Student: A tyrosine on a loop of the target, a DUF3253 domain-containing protein, meets both contact helices of a 63-residue minibinder.

The target sequence is: MTTILHSPTLDSILMVEEALQHMNYPKKTELWKALPKKMMYQTFCLIIDYLEQSGKLLMDKDGRIVWTWNPTMIKKIQKPGVKLR

The starting binder is: SKELLSKLMKVVRRQYGADVVDAIEKAAGKPTVDEFLEAVRKVGGDDPNLDNIAEVIYRLMNQ

How do they fit together?

Tutor: Every structure and binding effect we discuss is computed, not measured. That tyrosine, the target's Tyr25, touches binder Leu4 in helix 1 and Val56 and Arg59 in helix 4. Beside it, the target's strand residues Leu58 and Val66 offer a hydrophobic surface to binder Leu8. Polar contacts lie around this center: binder Ser1 and Glu3 reach the target's Asp60 and Lys61, Asn52 reaches its Asn24, and Gln15 and Asn49 reach the backbone of its Thr68 and Trp69.

Student: The first round is Q15N. Binder Gln15 hydrogen-bonds to the backbone of target Thr68. What does a shorter amide do?

Tutor: It is predicted to weaken binding. Asn15 keeps that bond and touches target Asn70, but binder Ser1 loses its backbone hydrogen bond to target Asp60. Perhaps the shorter reach shifts the binder a little.

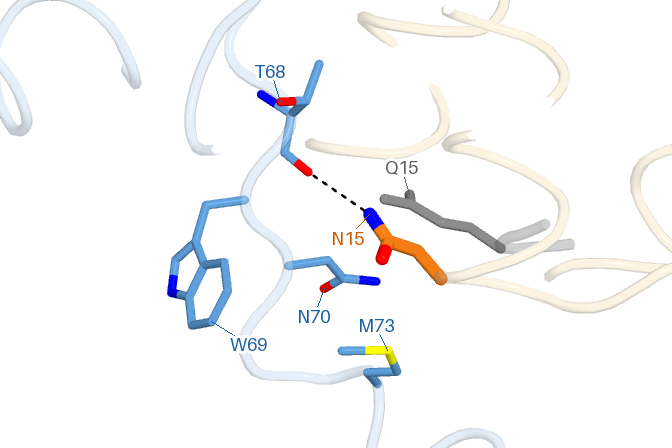
Q15N is shown near target Thr68 and Asn70, with the old side chain gray, the new one orange and target residues blue. The close-ups each come from a single predicted structure, whose polar contacts are dashed; some don't hold up in repeat predictions, and the text doesn't count them.

Student: What about L8Y, where the binder's leucine rests on target Leu58 and Val66?

Tutor: Affinity is expected to fall sharply, and no reliable bound arrangement emerges. A bulky ring with a hydroxyl probably fits this hydrophobic spot poorly.

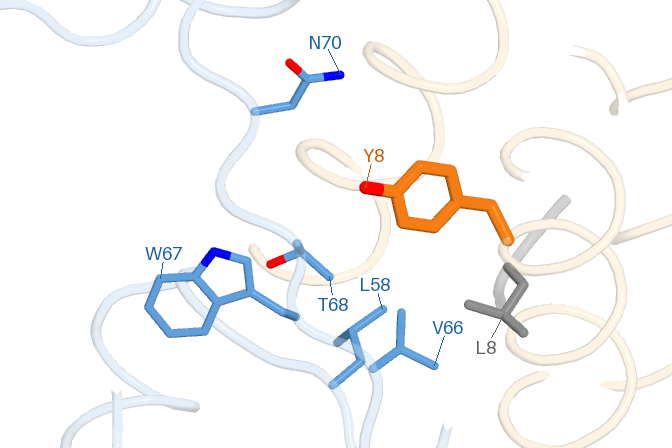
L8Y is shown with target Leu58, Val66 and Thr68.

Student: Next is Y16H+N49S+L60Y. Binder Tyr16 grazes target Asn70, Asn49 bonds to the backbone of target Trp69, and Leu60 brushes target Tyr25 and Asp60.

Tutor: Together they are predicted to weaken binding greatly. The binder's placement becomes uncertain, and none of the three substitutions can be singled out.

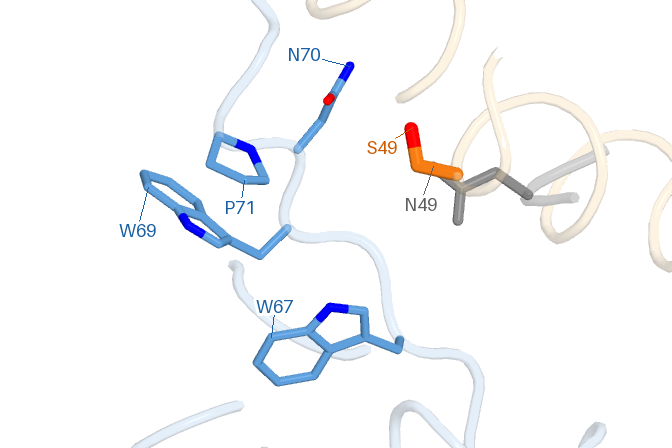
N49S is shown with target Trp67, Trp69 and Asn70.

Student: And L60N alone, changing that light contact with target Tyr25 and Asp60?

Tutor: It is expected to reduce affinity, again without a dependable complex. Leucine may shelter the edge of the interface or support helix 4, since asparagine is a poorer helix former.

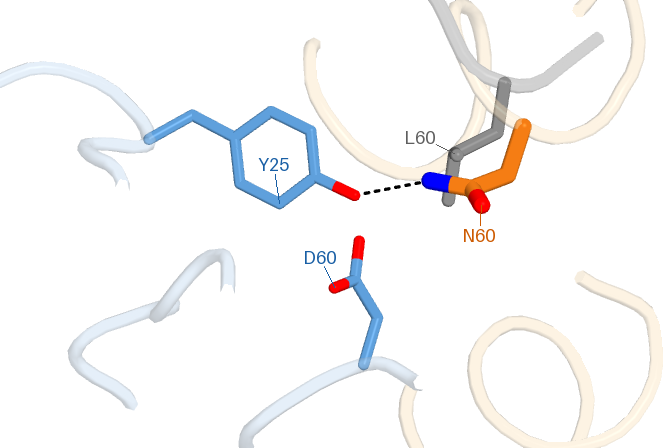
L60N is shown with target Tyr25 and Asp60.

Student: L4K+Y16N replaces binder Leu4, which lies against target Tyr25, Leu58 and Asp60, and Tyr16, at the fringe of target Asn70. How does it fare?

Tutor: Predicted binding is much weaker, with no trustworthy fit. A charge on the hydrophobic patch is a plausible cause, though Y16N may contribute.

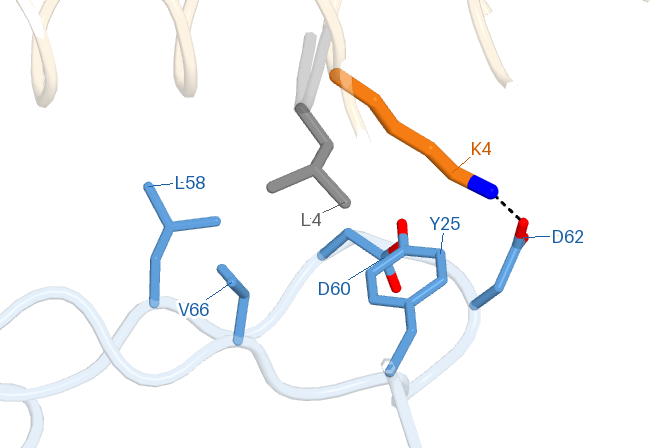
L4K is shown with target Tyr25, Leu58 and Asp60.

Student: What if only Tyr16, with its faint contact to target Asn70, changes, as in Y16V?

Tutor: Expected affinity is about the same, so the starting design stays. Val16 leans on target Met73, apparently trading one peripheral contact for another.

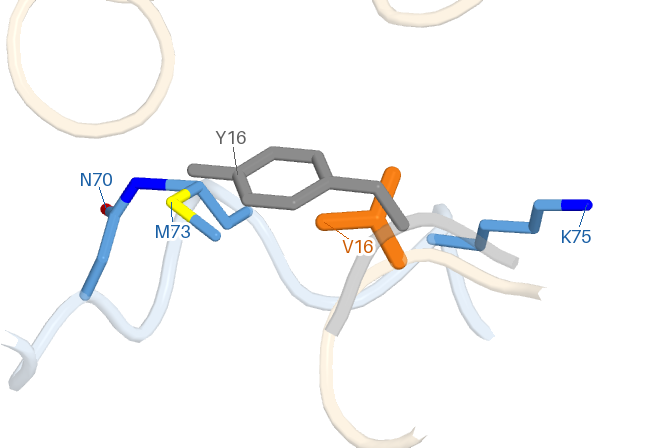
Y16V is shown with target Asn70 and Met73.

Student: Then comes K7Y+L8V. Both original binder residues touch target Leu58, and Leu8 also meets target Val66.

Tutor: The pair is expected to reduce affinity severely, and the binder cannot be placed with confidence. Valine may be too short to fill the leucine's space, but the new tyrosine's effect cannot be separated out.

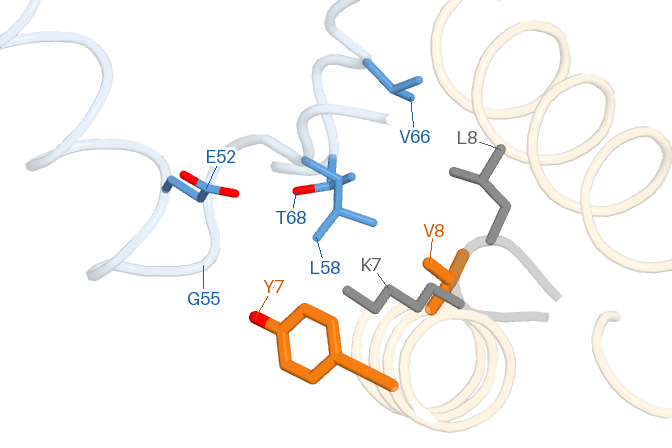
K7Y+L8V is shown with target Leu58 and Val66.

Student: E55K reverses a charge in helix 4, where the glutamate sits against target Asn24. What follows?

Tutor: This is predicted to strengthen binding, and it becomes the best design so far. Lys55 touches the same Asn24, so its contacts don't explain the gain. A more suitable local charge is one possibility.

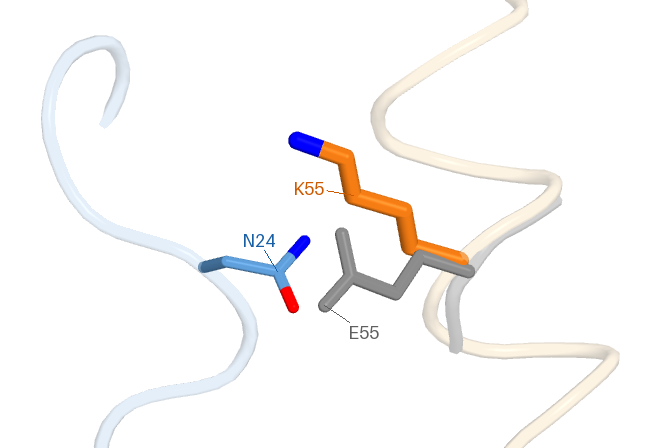
E55K is shown with target Asn24.

Student: With Lys55 carried forward, what does L8F do to the leucine's contact with target Leu58 and Val66?

Tutor: It is predicted to weaken binding drastically, leaving no credible pose. Phenylalanine lacks tyrosine's hydroxyl, so the trouble with both rings is probably size or shape.

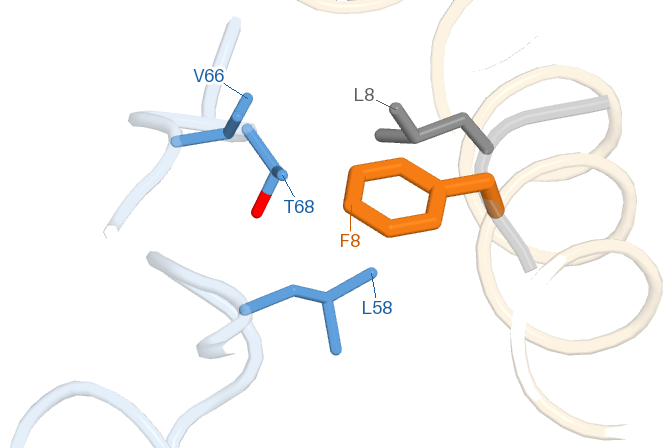
L8F is shown with target Leu58, Val66 and Thr68.

Student: In E3D+R59M, binder Glu3 starts in a salt bridge with target Lys61, while Arg59 lies on target Tyr25, close to the like charge of target Arg64.

Tutor: Lower affinity is expected. Met59 keeps the tyrosine contact without that charge, but Asp3 has no stable partner. Binder Ser1 also loses both bonds to target Asp60, and Asn52 its backbone bond to target Asn24. Aspartate may be too short for the salt bridge, though either substitution could be responsible.

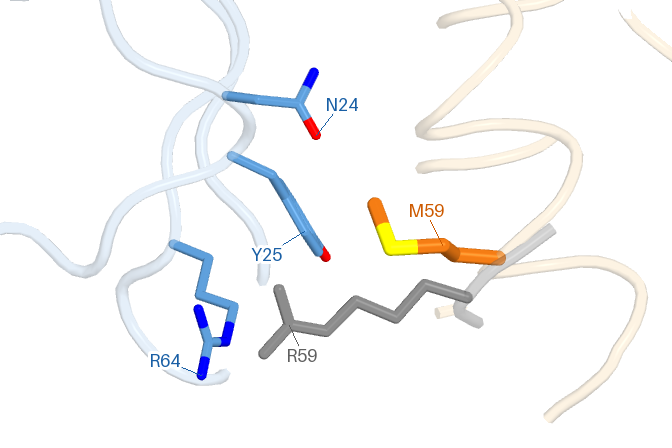
R59M is shown with target Tyr25 and Arg64.

Student: How about N52R+V56A? Binder Asn52 hydrogen-bonds to target Asn24, and Val56 nestles against target Tyr25 and Val66.

Tutor: That combination is predicted to weaken binding. Arg52 turns to target Gln21 and Trp67, bonding to the latter's backbone. Ala56 keeps its neighbors and binder Leu60 settles onto target Tyr25, but Lys55 leaves target Asn24. Letting go of Asn24 and thinning the central packing could both cost something.

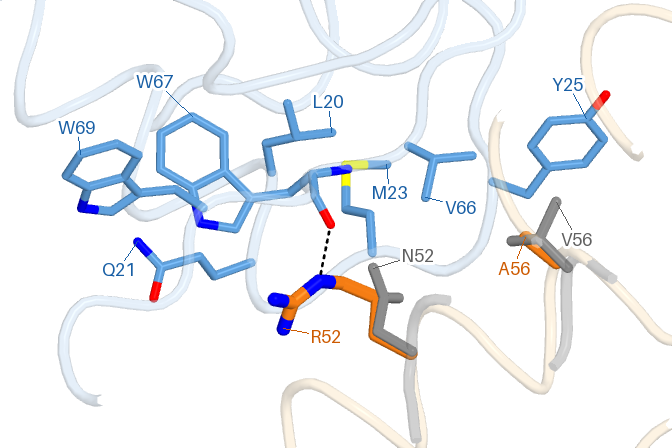
N52R+V56A is shown with target Gln21, Tyr25, Val66 and Trp67.

Student: L4R changes only the binder leucine that covers target Tyr25, Leu58 and Asp60. What is the result?

Tutor: A large loss of affinity is expected, with no convincing complex. Although arginine could in principle pair with Asp60, this position seems to need a nonpolar side chain, which also fits the round containing L4K.

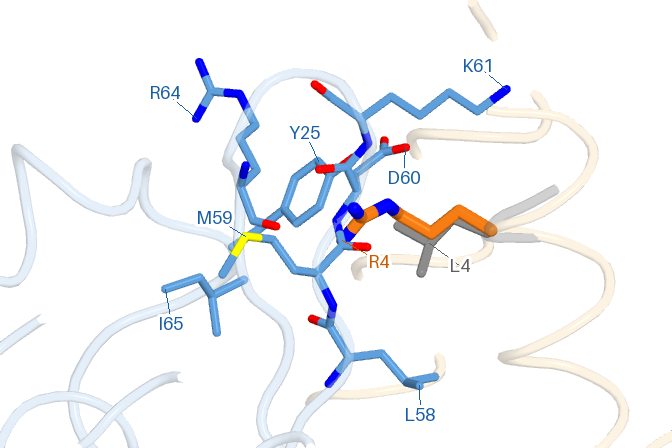
L4R is laid onto the earlier design's pose, near target Tyr25, Leu58 and Asp60.

Student: E3R+Q15E alters the binder's salt bridge to target Lys61 and its bond to the backbone of target Thr68.

Tutor: Binding is predicted to weaken markedly. Arg3 finds no lasting contact, plausibly repelled by Lys61. Glu15 moves to target Asn70, touching it and bonding through its own backbone; a carboxylate cannot donate a hydrogen bond as glutamine's amide can. Binder Ser1 loses its bonds to target Asp60, and Asn49 its bond to target Asn70.

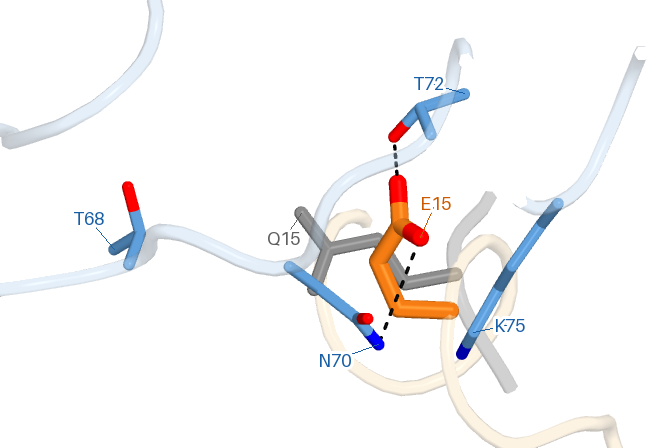
Q15E is shown with target Thr68 and Asn70.

Student: What of Y16F+N49L? In the best design so far, binder Tyr16 and Asn49 both hydrogen-bond to target Asn70.

Tutor: The pair is expected to enhance affinity, and both are kept. Phe16 only skims Asn70, while Leu49 spreads over target Trp67, Thr68 and Asn70, and binder Ile53 now meets target Thr68. Broader packing seems to outweigh the lost hydrogen bonds, although neither substitution appears alone.

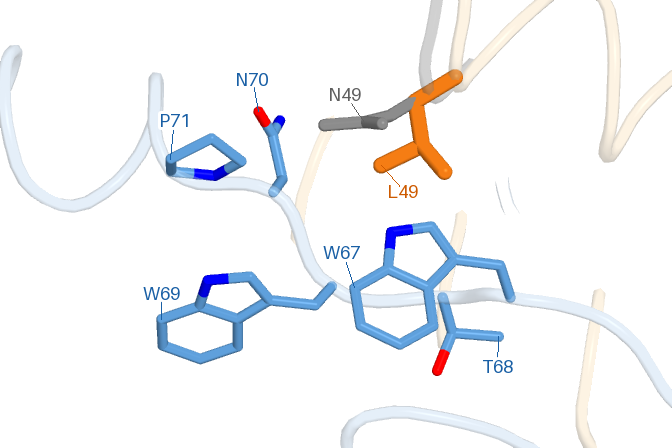
N49L is shown with target Trp67, Thr68 and Asn70.

Student: On that design comes Q15H+K55E+L60K. Binder Gln15 bonds to target Thr68 and Asn70, Lys55 touches target Asn24, and Leu60 just reaches target Tyr25 and Asp60.

Tutor: These are predicted to weaken binding. His15 keeps the Thr68 bond and rests on Asn70, Glu55 bonds to Asn24, and Lys60 forms a salt bridge with Asp60. Yet binder Ser1 and Asn52 lose their backbone bonds to the target. Undoing E55K may be part of the cost, and new polar contacts evidently guarantee no gain.

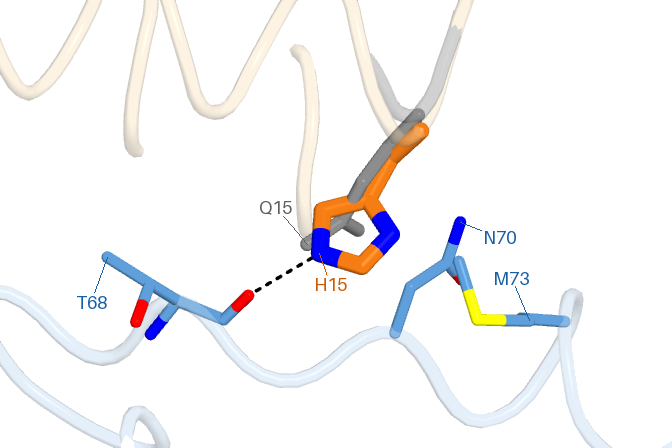
Q15H is shown with target Thr68, Asn70 and Met73.

Student: And D51T+N52D? Binder Asp51 has no consistent target partner, while Asn52 holds target Asn24 through both backbone and side chain.

Tutor: Predicted binding is essentially unchanged, so neither is adopted. Thr51 stays out of contact and Asp52 retains the backbone bond, suggesting that the side-chain bond is dispensable.

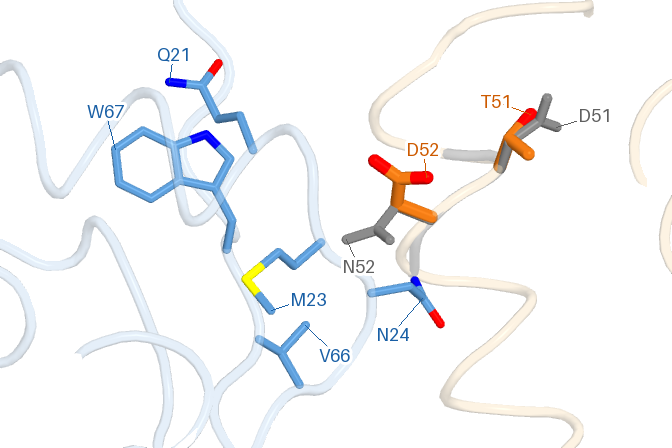
D51T+N52D is shown with target Gln21, Asn24 and Trp67.

Student: S1N+K55N+V56A involves the binder's Ser1 bonds to target Asp60, its Lys55 contact with target Asn24, and its Val56 packing against target Tyr25 and Val66.

Tutor: This set is expected to reduce affinity steeply, and the docking is unresolved. Both rounds containing V56A lose ground, hinting that alanine is too small, but each includes other substitutions.

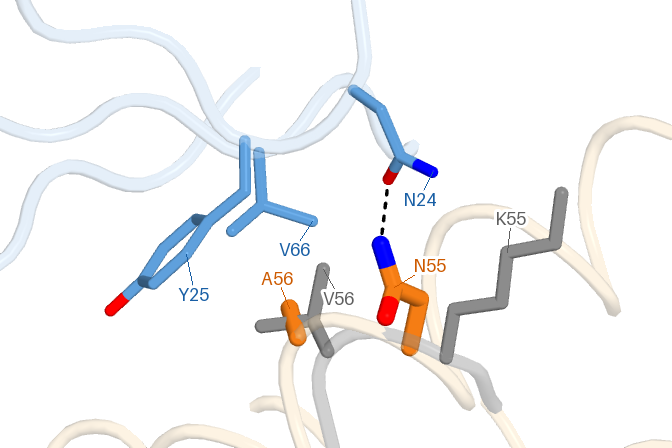
K55N+V56A is shown with target Asn24, Tyr25 and Val66.

Student: What happens with Q15N+D47N+N52D? Binder Gln15 bonds to target Thr68 and Asn70, Asp47 sits in a loop with no regular target contact, and Asn52 bonds to target Asn24.

Tutor: They are predicted to strengthen binding and are carried forward. Asn15 gives up Thr68 but bonds to and lies against Asn70, Asn47 stays free, and Asp52 keeps the backbone bond. The contacts offer no clear explanation. Q15N was unfavorable in the starting design, so its effect may depend on context, such as Phe16 and Leu49, or its companions may outweigh it.

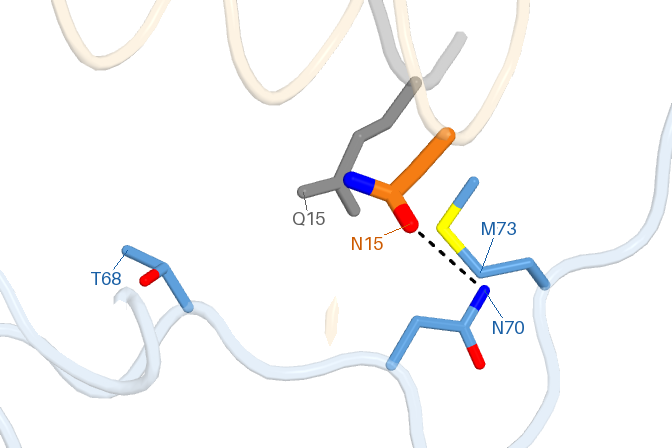
Q15N is shown with target Thr68, Asn70 and Met73.

Student: N15P+V56I replaces that binder asparagine at target Asn70, along with the valine against target Tyr25 and Val66. How does it compare?

Tutor: Far weaker binding is predicted, with no well-defined complex. Proline could disrupt helix 1 and cannot make the amide's hydrogen bond, while isoleucine might crowd the center. Either could account for the loss.

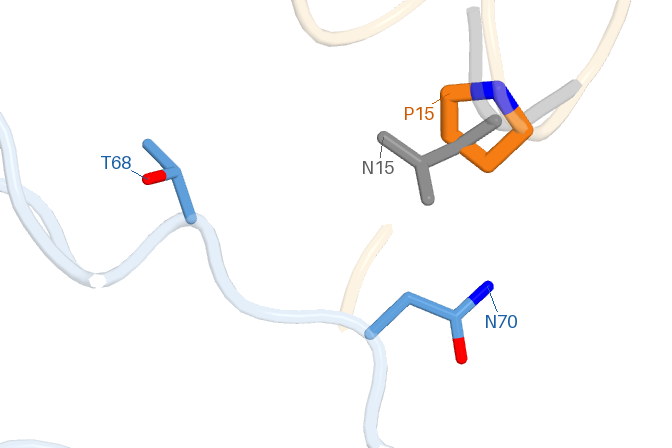
N15P is laid onto the earlier design's pose, near target Thr68 and Asn70.

Student: Which design is best overall?

Tutor: The one carrying Q15N+Y16F+D47N+N49L+N52D+E55K. It is predicted to bind far more strongly than the start, and its interface is modelled with confidence.

Its sequence is: SKELLSKLMKVVRRNFGADVVDAIEKAAGKPTVDEFLEAVRKVGGDNPLLDDIAKVIYRLMNQ

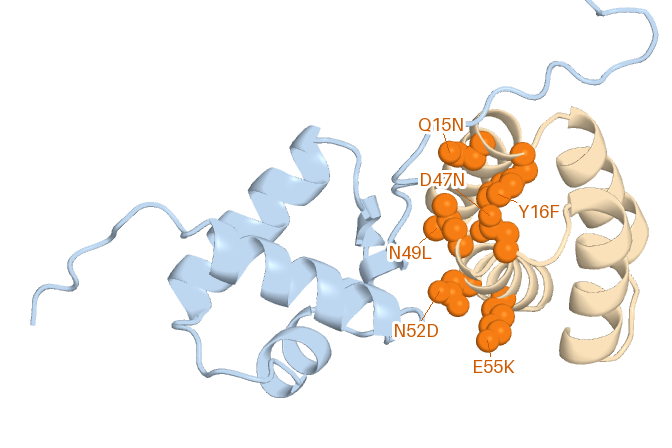
The final complex is shown with the target pale blue, the binder pale orange and side chains that differ from the start as orange spheres.

Student: So what does this target want from a binder?

Tutor: The predictions favor a closely fitted aliphatic center, with binder Leu4, Leu8 and Val56 covering target Tyr25, Leu58 and Val66, flanked by binder Lys7 and Arg59. They also favor extending the packing toward target Trp67, Thr68 and Asn70 through binder Val11, Ile53 and Leu49, which arrives together with Phe16.

At the rim, they favor binder Ser1 bonding to target Asp60, a glutamate at position 3 reaching target Lys61, and an amide at position 15 near target Thr68 and Asn70. Target Asn24 is best served by a backbone bond from binder position 52 and by lysine rather than glutamate at 55. Binder positions 16 and 51 appear to allow some variation.

They disfavor aromatic rings at binder position 8, positive charge at 4 and asparagine in place of Leu60. Less certainly, because the evidence comes from combined substitutions, they also argue against resizing Val56, shortening Glu3 or reversing its charge, and putting proline into helix 1.